User: The target is a DUF1826 domain-containing protein from Hyphomonadaceae. What site does this 84-residue minibinder meet?

Target: MEPRLMRAIMAERSVAEGVVPDPTAARLCSGLAELVAEAGREKAELALWNRTLSQHSADAFANLDLCVFEDIRLQGAGVEVLVTLESKLNSLNWSRLVVEQVLEDVRAIIDASAFWSPHYALRLESVDDDACRKFHKDRTDIRLITTYRGAGTQWVDIASSESEPLIQDLATFDIGAFLGRRDGRAQRVFHRSPPIQSSDLSRLVLVLDIERPGWVSHSLKGAVQRIT

Starting binder: MLPSPELPDEENEEKLQILYLMIALPIYILLREKLEEAKKKGWPEEDIKEIEKNIKNIEEVEEGKAEDPEEFLIDGMEVLQKFA

Predicted complex (target, then binder):
Amino acid sequence: MEPRLMRAIMAERSVAEGVVPDPTAARLCSGLAELVAEAGREKAELALWNRTLSQHSADAFANLDLCVFEDIRLQGAGVEVLVTLESKLNSLNWSRLVVEQVLEDVRAIIDASAFWSPHYALRLESVDDDACRKFHKDRTDIRLITTYRGAGTQWVDIASSESEPLIQDLATFDIGAFLGRRDGRAQRVFHRSPPIQSSDLSRLVLVLDIERPGWVSHSLKGAVQRIT
Amino acid sequence: MLPSPELPDEENEEKLQILYLMIALPIYILLREKLEEAKKKGWPEEDIKEIEKNIKNIEEVEEGKAEDPEEFLIDGMEVLQKFA
Repeated sequence: MEPRLMRAIMAERSVAEGVVPDPTAARLCSGLAELVAEAGREKAELALWNRTLSQHSADAFANLDLCVFEDIRLQGAGVEVLVTLESKLNSLNWSRLVVEQVLEDVRAIIDASAFWSPHYALRLESVDDDACRKFHKDRTDIRLITTYRGAGTQWVDIASSESEPLIQDLATFDIGAFLGRRDGRAQRVFHRSPPIQSSDLSRLVLVLDIERPGWVSHSLKGAVQRIT
Repeated sequence: MLPSPELPDEENEEKLQILYLMIALPIYILLREKLEEAKKKGWPEEDIKEIEKNIKNIEEVEEGKAEDPEEFLIDGMEVLQKFA
């Protein structure tokens, strides 16, 4: 720790008196409809559903061969995303259990958010990078993340009342809905991919961004910007 | 993982990332408050741009894009003190 940074920390405490973080970091939900509704309220920065799968489904994901898998990236209205995703998954020679589970998850998320008429961006990615990603917040509206194979997303509440914030884990198959950056809010939840050693199997991660009509990434100049 | 007793291990690096974010949060909010004040009071364009640049630097820390987060945090604090 550099002496200049230690001085900055002490000066920060002097000038930061009165800065109030958002009151709620995370809220536990009991299903996808509640998860999406809670994310849309924007009170908690993270909505969580501790979802489990049958052992048969979990085994099917664990046994995937990802060596030749090319990441899937799609965007559009819900029907366009679902139709295209189904076509791409059916071309992969993956277990039927895997294909049906991924499609069911995406369909349920789209159904729960359809009344917003949003734009969706979907990524299904094989991650085998041995570099540790930094804790961060994205410039997104609502980002849903679930991991089908391997360790789940890590997150931290930097405004925890504990003396040292603890790194939290989404379990494999948990679904988290993270709010993206909201300028002018004292945001407190940051996330990253977990560290992966080179000997670990590849992770399979689904990311589904929901962009509601009229959402904008607020800019430094106060100008309204749309991500299209 | 390569062991190196004289360099931060993975646990120390992640603790440092969290510390940077804890420091960044109040700096970001205070810089944005200062920017609003500067615009409302009609401060010189050069000063407004300096504040805006430091806000962007802190955003890069929070978005995981900063190559040198310590320098950005220190610079942000110095701007807050300069315009206190």

Model: The site is mostly loops, combining hydrophobic target residues (F135, I158, P165, I167, F190) with arginines (R139, R181, R192). Binder helix 1 covers the hydrophobic patch, helix 2 offers glutamates, and helix 3 meets the target's N-terminal helix. All structures and outcomes here are computed, and no binder has been made or assayed.

User: What does I18S do in binder helix 1?

Model: The modelled interface deteriorates sharply. I18 rests against target F135, P165 and I167, whereas the mutant has no reliable placement. Small, polar serine probably cannot fill that greasy space.

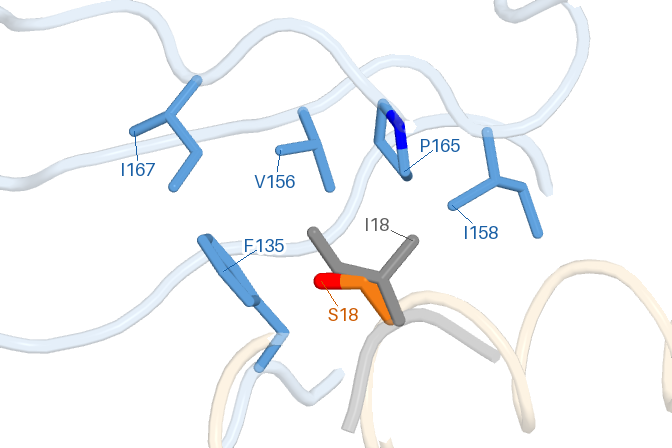
I18S is shown with the old side chain gray, the new one orange, and target residues including F135, P165 and I167 blue. Throughout, dashed lines are the polar contacts of just the one model drawn; the text follows the consensus of the predictions, so the two can differ.

User: And I18K+L21I+M22W?

Model: Again the modelled interface deteriorates badly. These helix 1 positions originally cover target F135, I158, P165, I167 and F190, and no dependable pose remains. Burying lysine's charge or fitting a bulky tryptophan could be costly, but the effects cannot be separated.

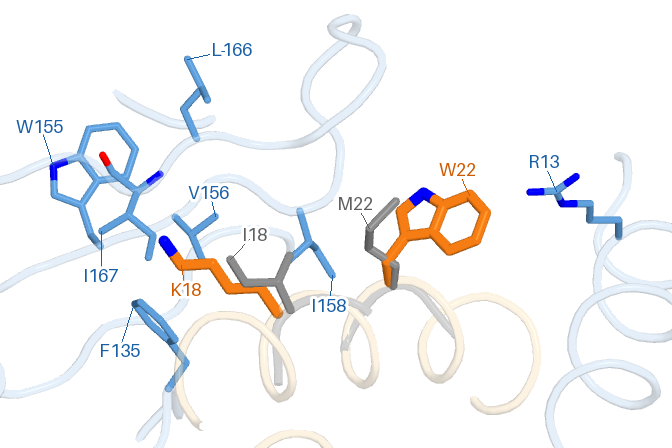
I18K+M22W is overlaid on the earlier pose near target F135, I158 and I167.

User: What about E71T?

Model: The modelled interface is essentially unchanged, so the edit is not kept. Neither side chain at this helix 3 position makes lasting contact with the target.

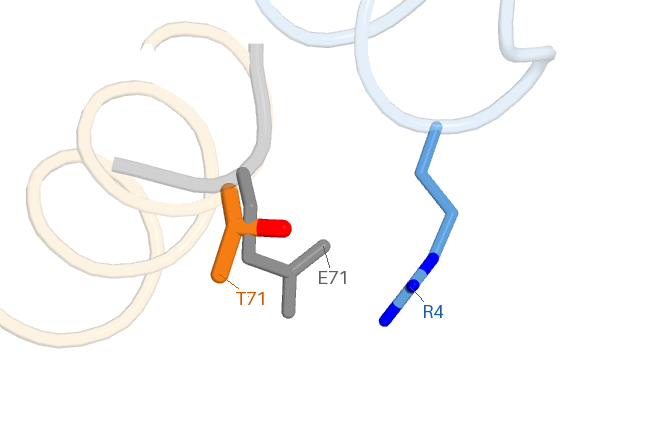
E71T appears with target R4.

User: How does I18T fare?

Model: It makes the modelled interface deteriorate severely. Threonine keeps the contact with target F135 but loses P165 and I167, and new helix 3 contacts with target E2 do not compensate. Though branched like isoleucine, it is probably too short and polar.

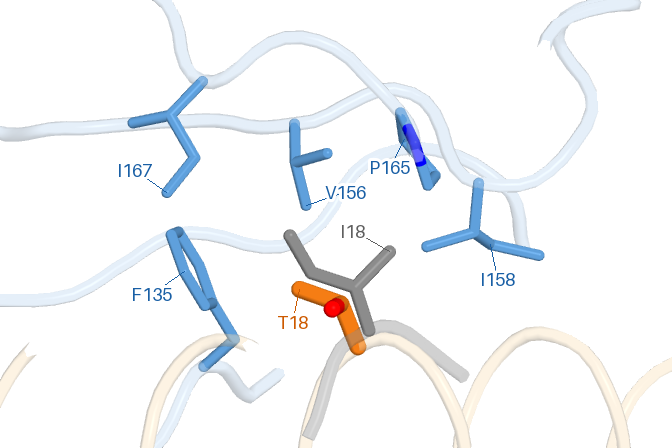
I18T is drawn beside target F135, P165 and I167.

User: What happens with I18L+L21V+E78M?

Model: There is a large deterioration in the modelled interface. The binder shifts, L18 trades target P165 and I167 for V156, and V21 loses target F135. Binder position 78 has no stable contact either way. Shape seems to matter along with hydrophobicity, though no edit is isolated.

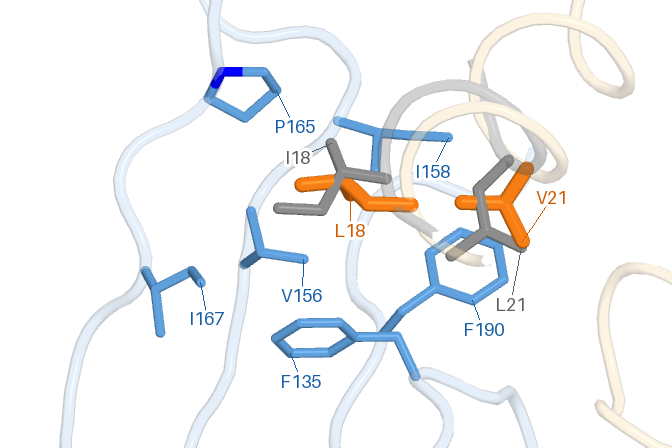
I18L+L21V appears among target F135, V156, I158 and F190.

User: And E62R, in helix 2?

Model: The modelled interface deteriorates drastically. E62 forms a salt bridge with target R181, touches F190 and shares a backbone hydrogen bond with K137. The mutant finds no convincing pose, plausibly because its arginine repels target R181.

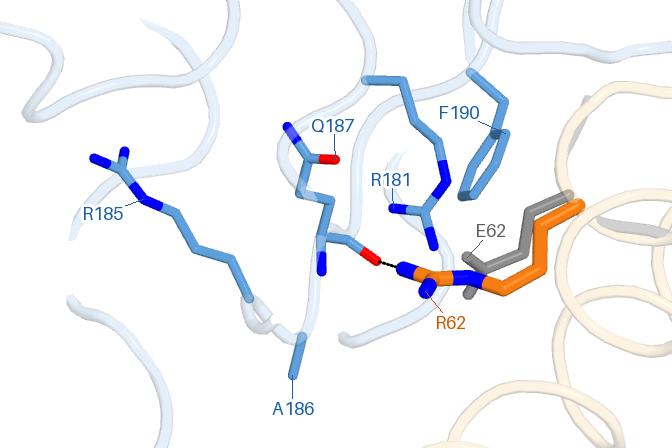
E62R is shown near target R181, Q187 and F190.

User: What does Y28N do?

Model: Here the modelled interface deteriorates greatly. Y28, in helix 1, only grazes target R181, D183 and G184, and asparagine grazes just R181. Binder E62 stops packing against that arginine, while binder R32 approaches its like charge but pairs with target D183. These modest changes do not fully explain the loss.

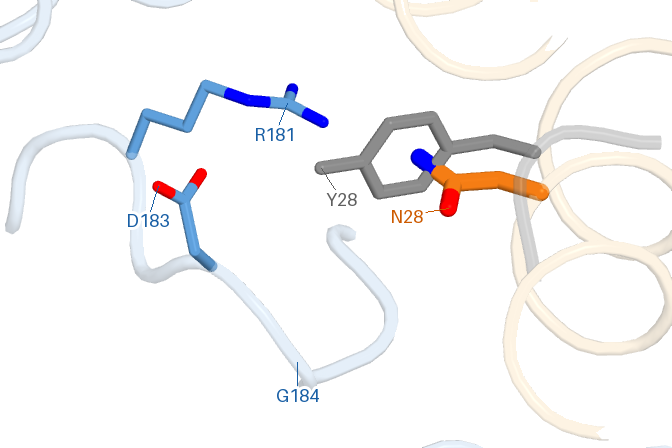
Y28N is drawn with target R181, D183 and G184.

User: What about R32W?

Model: The modelled interface improves, making this mutant the best design so far. Arginine only brushes target D183, G184 and L220, while tryptophan lies against D183 and G184, its flat ring probably suiting that loop. The binder shifts, and along the same helix Y28 settles on target G184 and K15 forms a salt bridge with target E164.

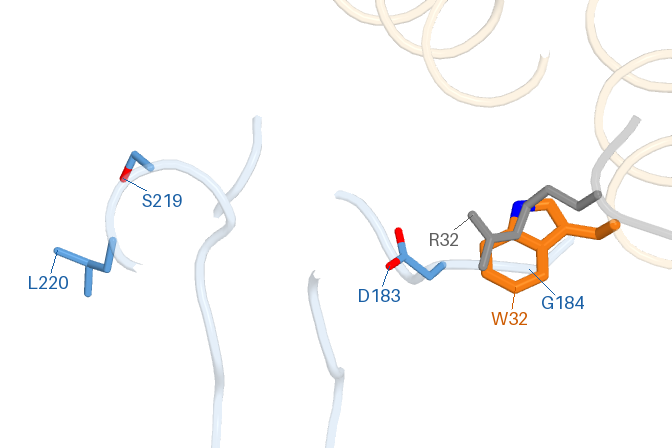
R32W appears beside target D183, G184 and L220.

User: With W32 carried forward, what does E14D+L21R+G64D do?

Model: The modelled interface deteriorates steeply. Beforehand, E14 pairs with target R192, L21 contacts target I158 and F190, and loop residue G64 skims target K134 to H136. Afterwards, no trustworthy pose emerges. Arginine in the hydrophobic patch is one possible cause.

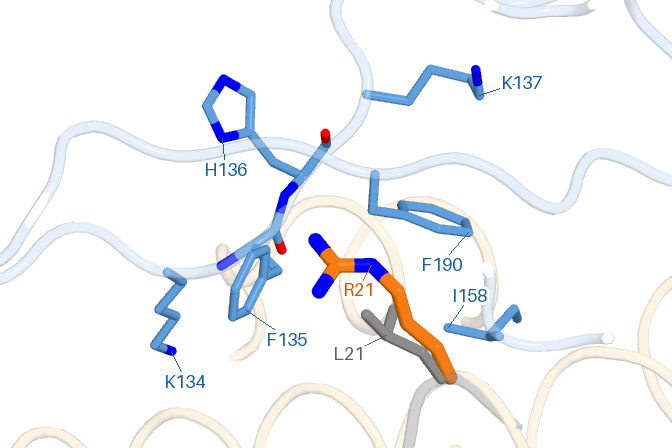
L21R is overlaid on the earlier pose near target F135, I158 and F190.

User: And Q17M+E59L+E63F?

Model: This also brings a major deterioration of the modelled interface. Q17 hydrogen-bonds to the backbone of target F135, E59 pairs with target R139, and E63 with both R139 and R181. The mutant cannot be placed with confidence, perhaps because its hydrophobic side chains cannot replace those polar links.

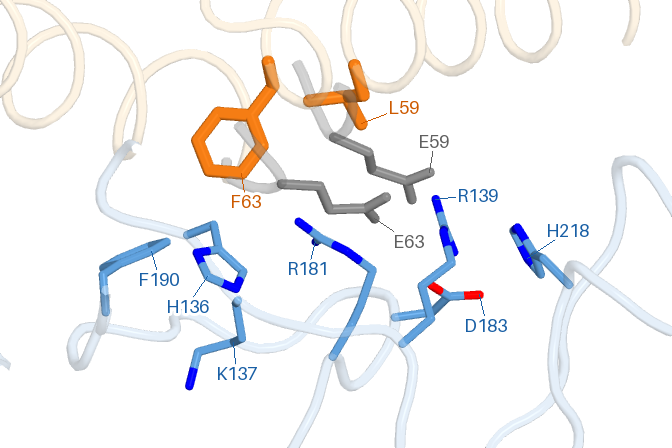
E59L+E63F is superimposed on the earlier pose beside target R139 and R181.

User: How about Q17N+L25A+E36K?

Model: With these helix 1 edits the modelled interface improves, and all three join W32 in the best design so far. The shorter N17 keeps the contacts with target K134 and F135, including the backbone hydrogen bond. A25 gives up leucine's packing against target I158 and A186, and binder position 36 stays out of steady contact. The pose shifts and binder L21 regains target F135. Smaller side chains may let the helix seat better, but no single edit can be credited.

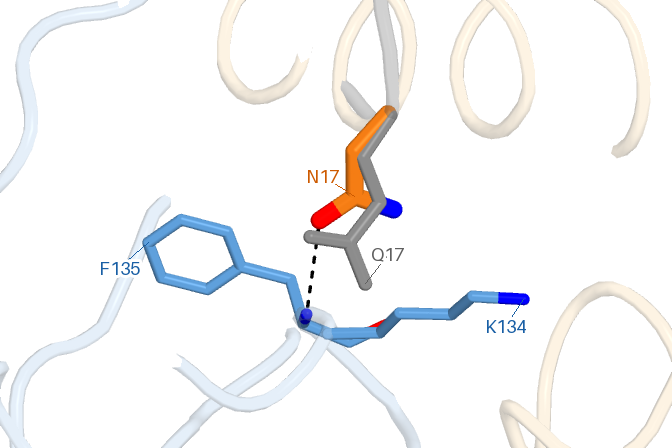
Q17N is shown with target K134 and F135, the old binder overlaid on the new pose.

User: What does E14W do to that design?

Model: The modelled interface deteriorates. Tryptophan still touches target I167 but loses the salt bridge to R192. As the binder moves, its I18 exchanges target I167 for V156. Charge pairing appears more useful here than bulk.

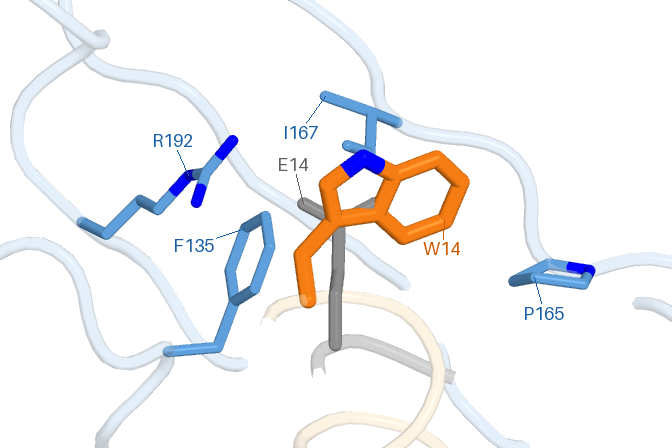
E14W appears near target I167 and R192.

User: And P26E?

Model: The modelled interface holds about level, so proline stays. This helix 1 residue only skims target V15 and V19, and glutamate finds no steady partner, suggesting a peripheral position.

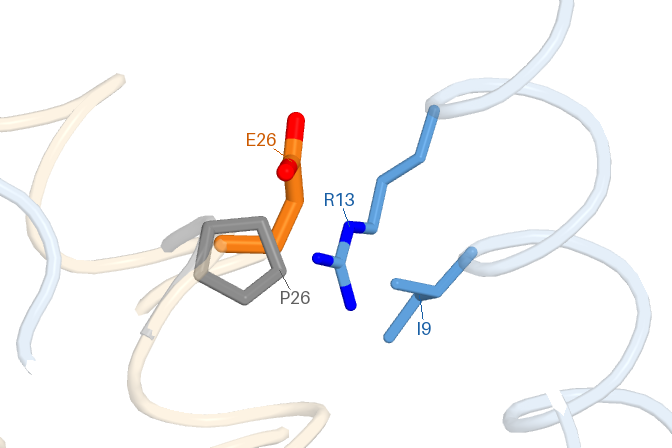
P26E is drawn with target I9 and R13, the old binder overlaid on the new pose.

User: What comes of E63D+A66L+E70L?

Model: The modelled interface deteriorates heavily. D63 retains the salt bridges to target R139 and R181 but no longer packs against R139. L66 loses the backbone hydrogen bond to target K134, and L70 loses a faint contact with target L5. Binder E62 also lets go of target K137 and F190 as the pose shifts. The lost backbone bonds may be the main cost.

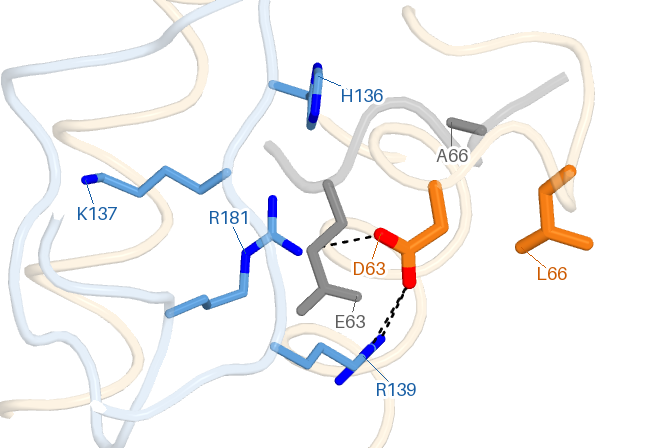
E63D+A66L is shown beside target K137, R139 and R181.

User: What about E62F?

Model: Little changes in the modelled interface, and E62 stays. Phenylalanine loses the salt bridge to target R181 but keeps the backbone bond to K137 and the contacts with Q187 and F190. Binder E59 switches its salt bridge from target R139 to R181, possibly compensating. So E62R's loss probably reflects added positive charge more than a missing glutamate.

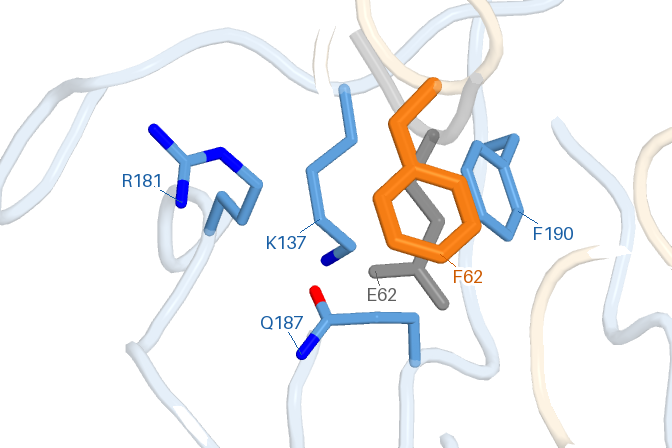
E62F appears with target K137, R181, Q187 and F190.

User: Which design is best overall?

Model: Q17N+L25A+R32W+E36K, whose modelled interface is confidently predicted and greatly improved over the start.

Its sequence: MLPSPELPDEENEEKLNILYLMIAAPIYILLWEKLKEAKKKGWPEEDIKEIEKNIKNIEEVEEGKAEDPEEFLIDGMEVLQKFA

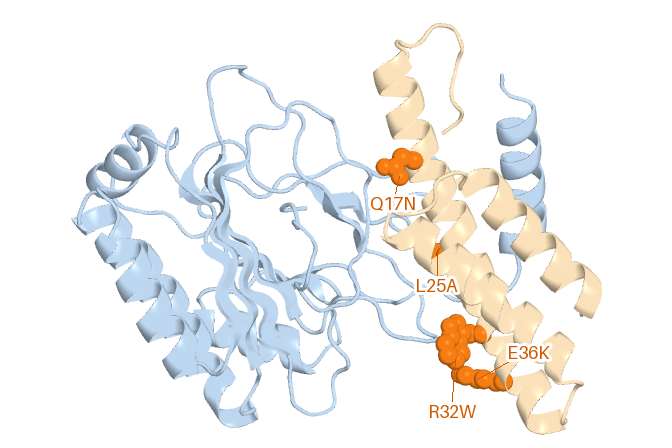
The final complex shows the target pale blue, the binder pale orange, and the side chains of Q17N+L25A+R32W+E36K as orange spheres.

User: What does this target want from a binder?

Model: The predictions favor a closely fitting hydrophobic face on helix 1: isoleucine at 18 against target F135, P165 and I167, supported by binder L21 and M22. They also favor aromatics at binder 28 and 32, beside target G184. Asparagine at 17 and alanine at 25 are favored as part of a combination with K36.

Around that core, the favored design pairs binder E14 with target R192, and binder E59 and E63 with target R139, while keeping backbone bonds to target K134, F135 and K137. Binder position 62 accepts glutamate or phenylalanine. The predictions argue against small polar residues at binder 18 or 28, tryptophan at 14, arginine at 62 and, less certainly, charges in the hydrophobic patch.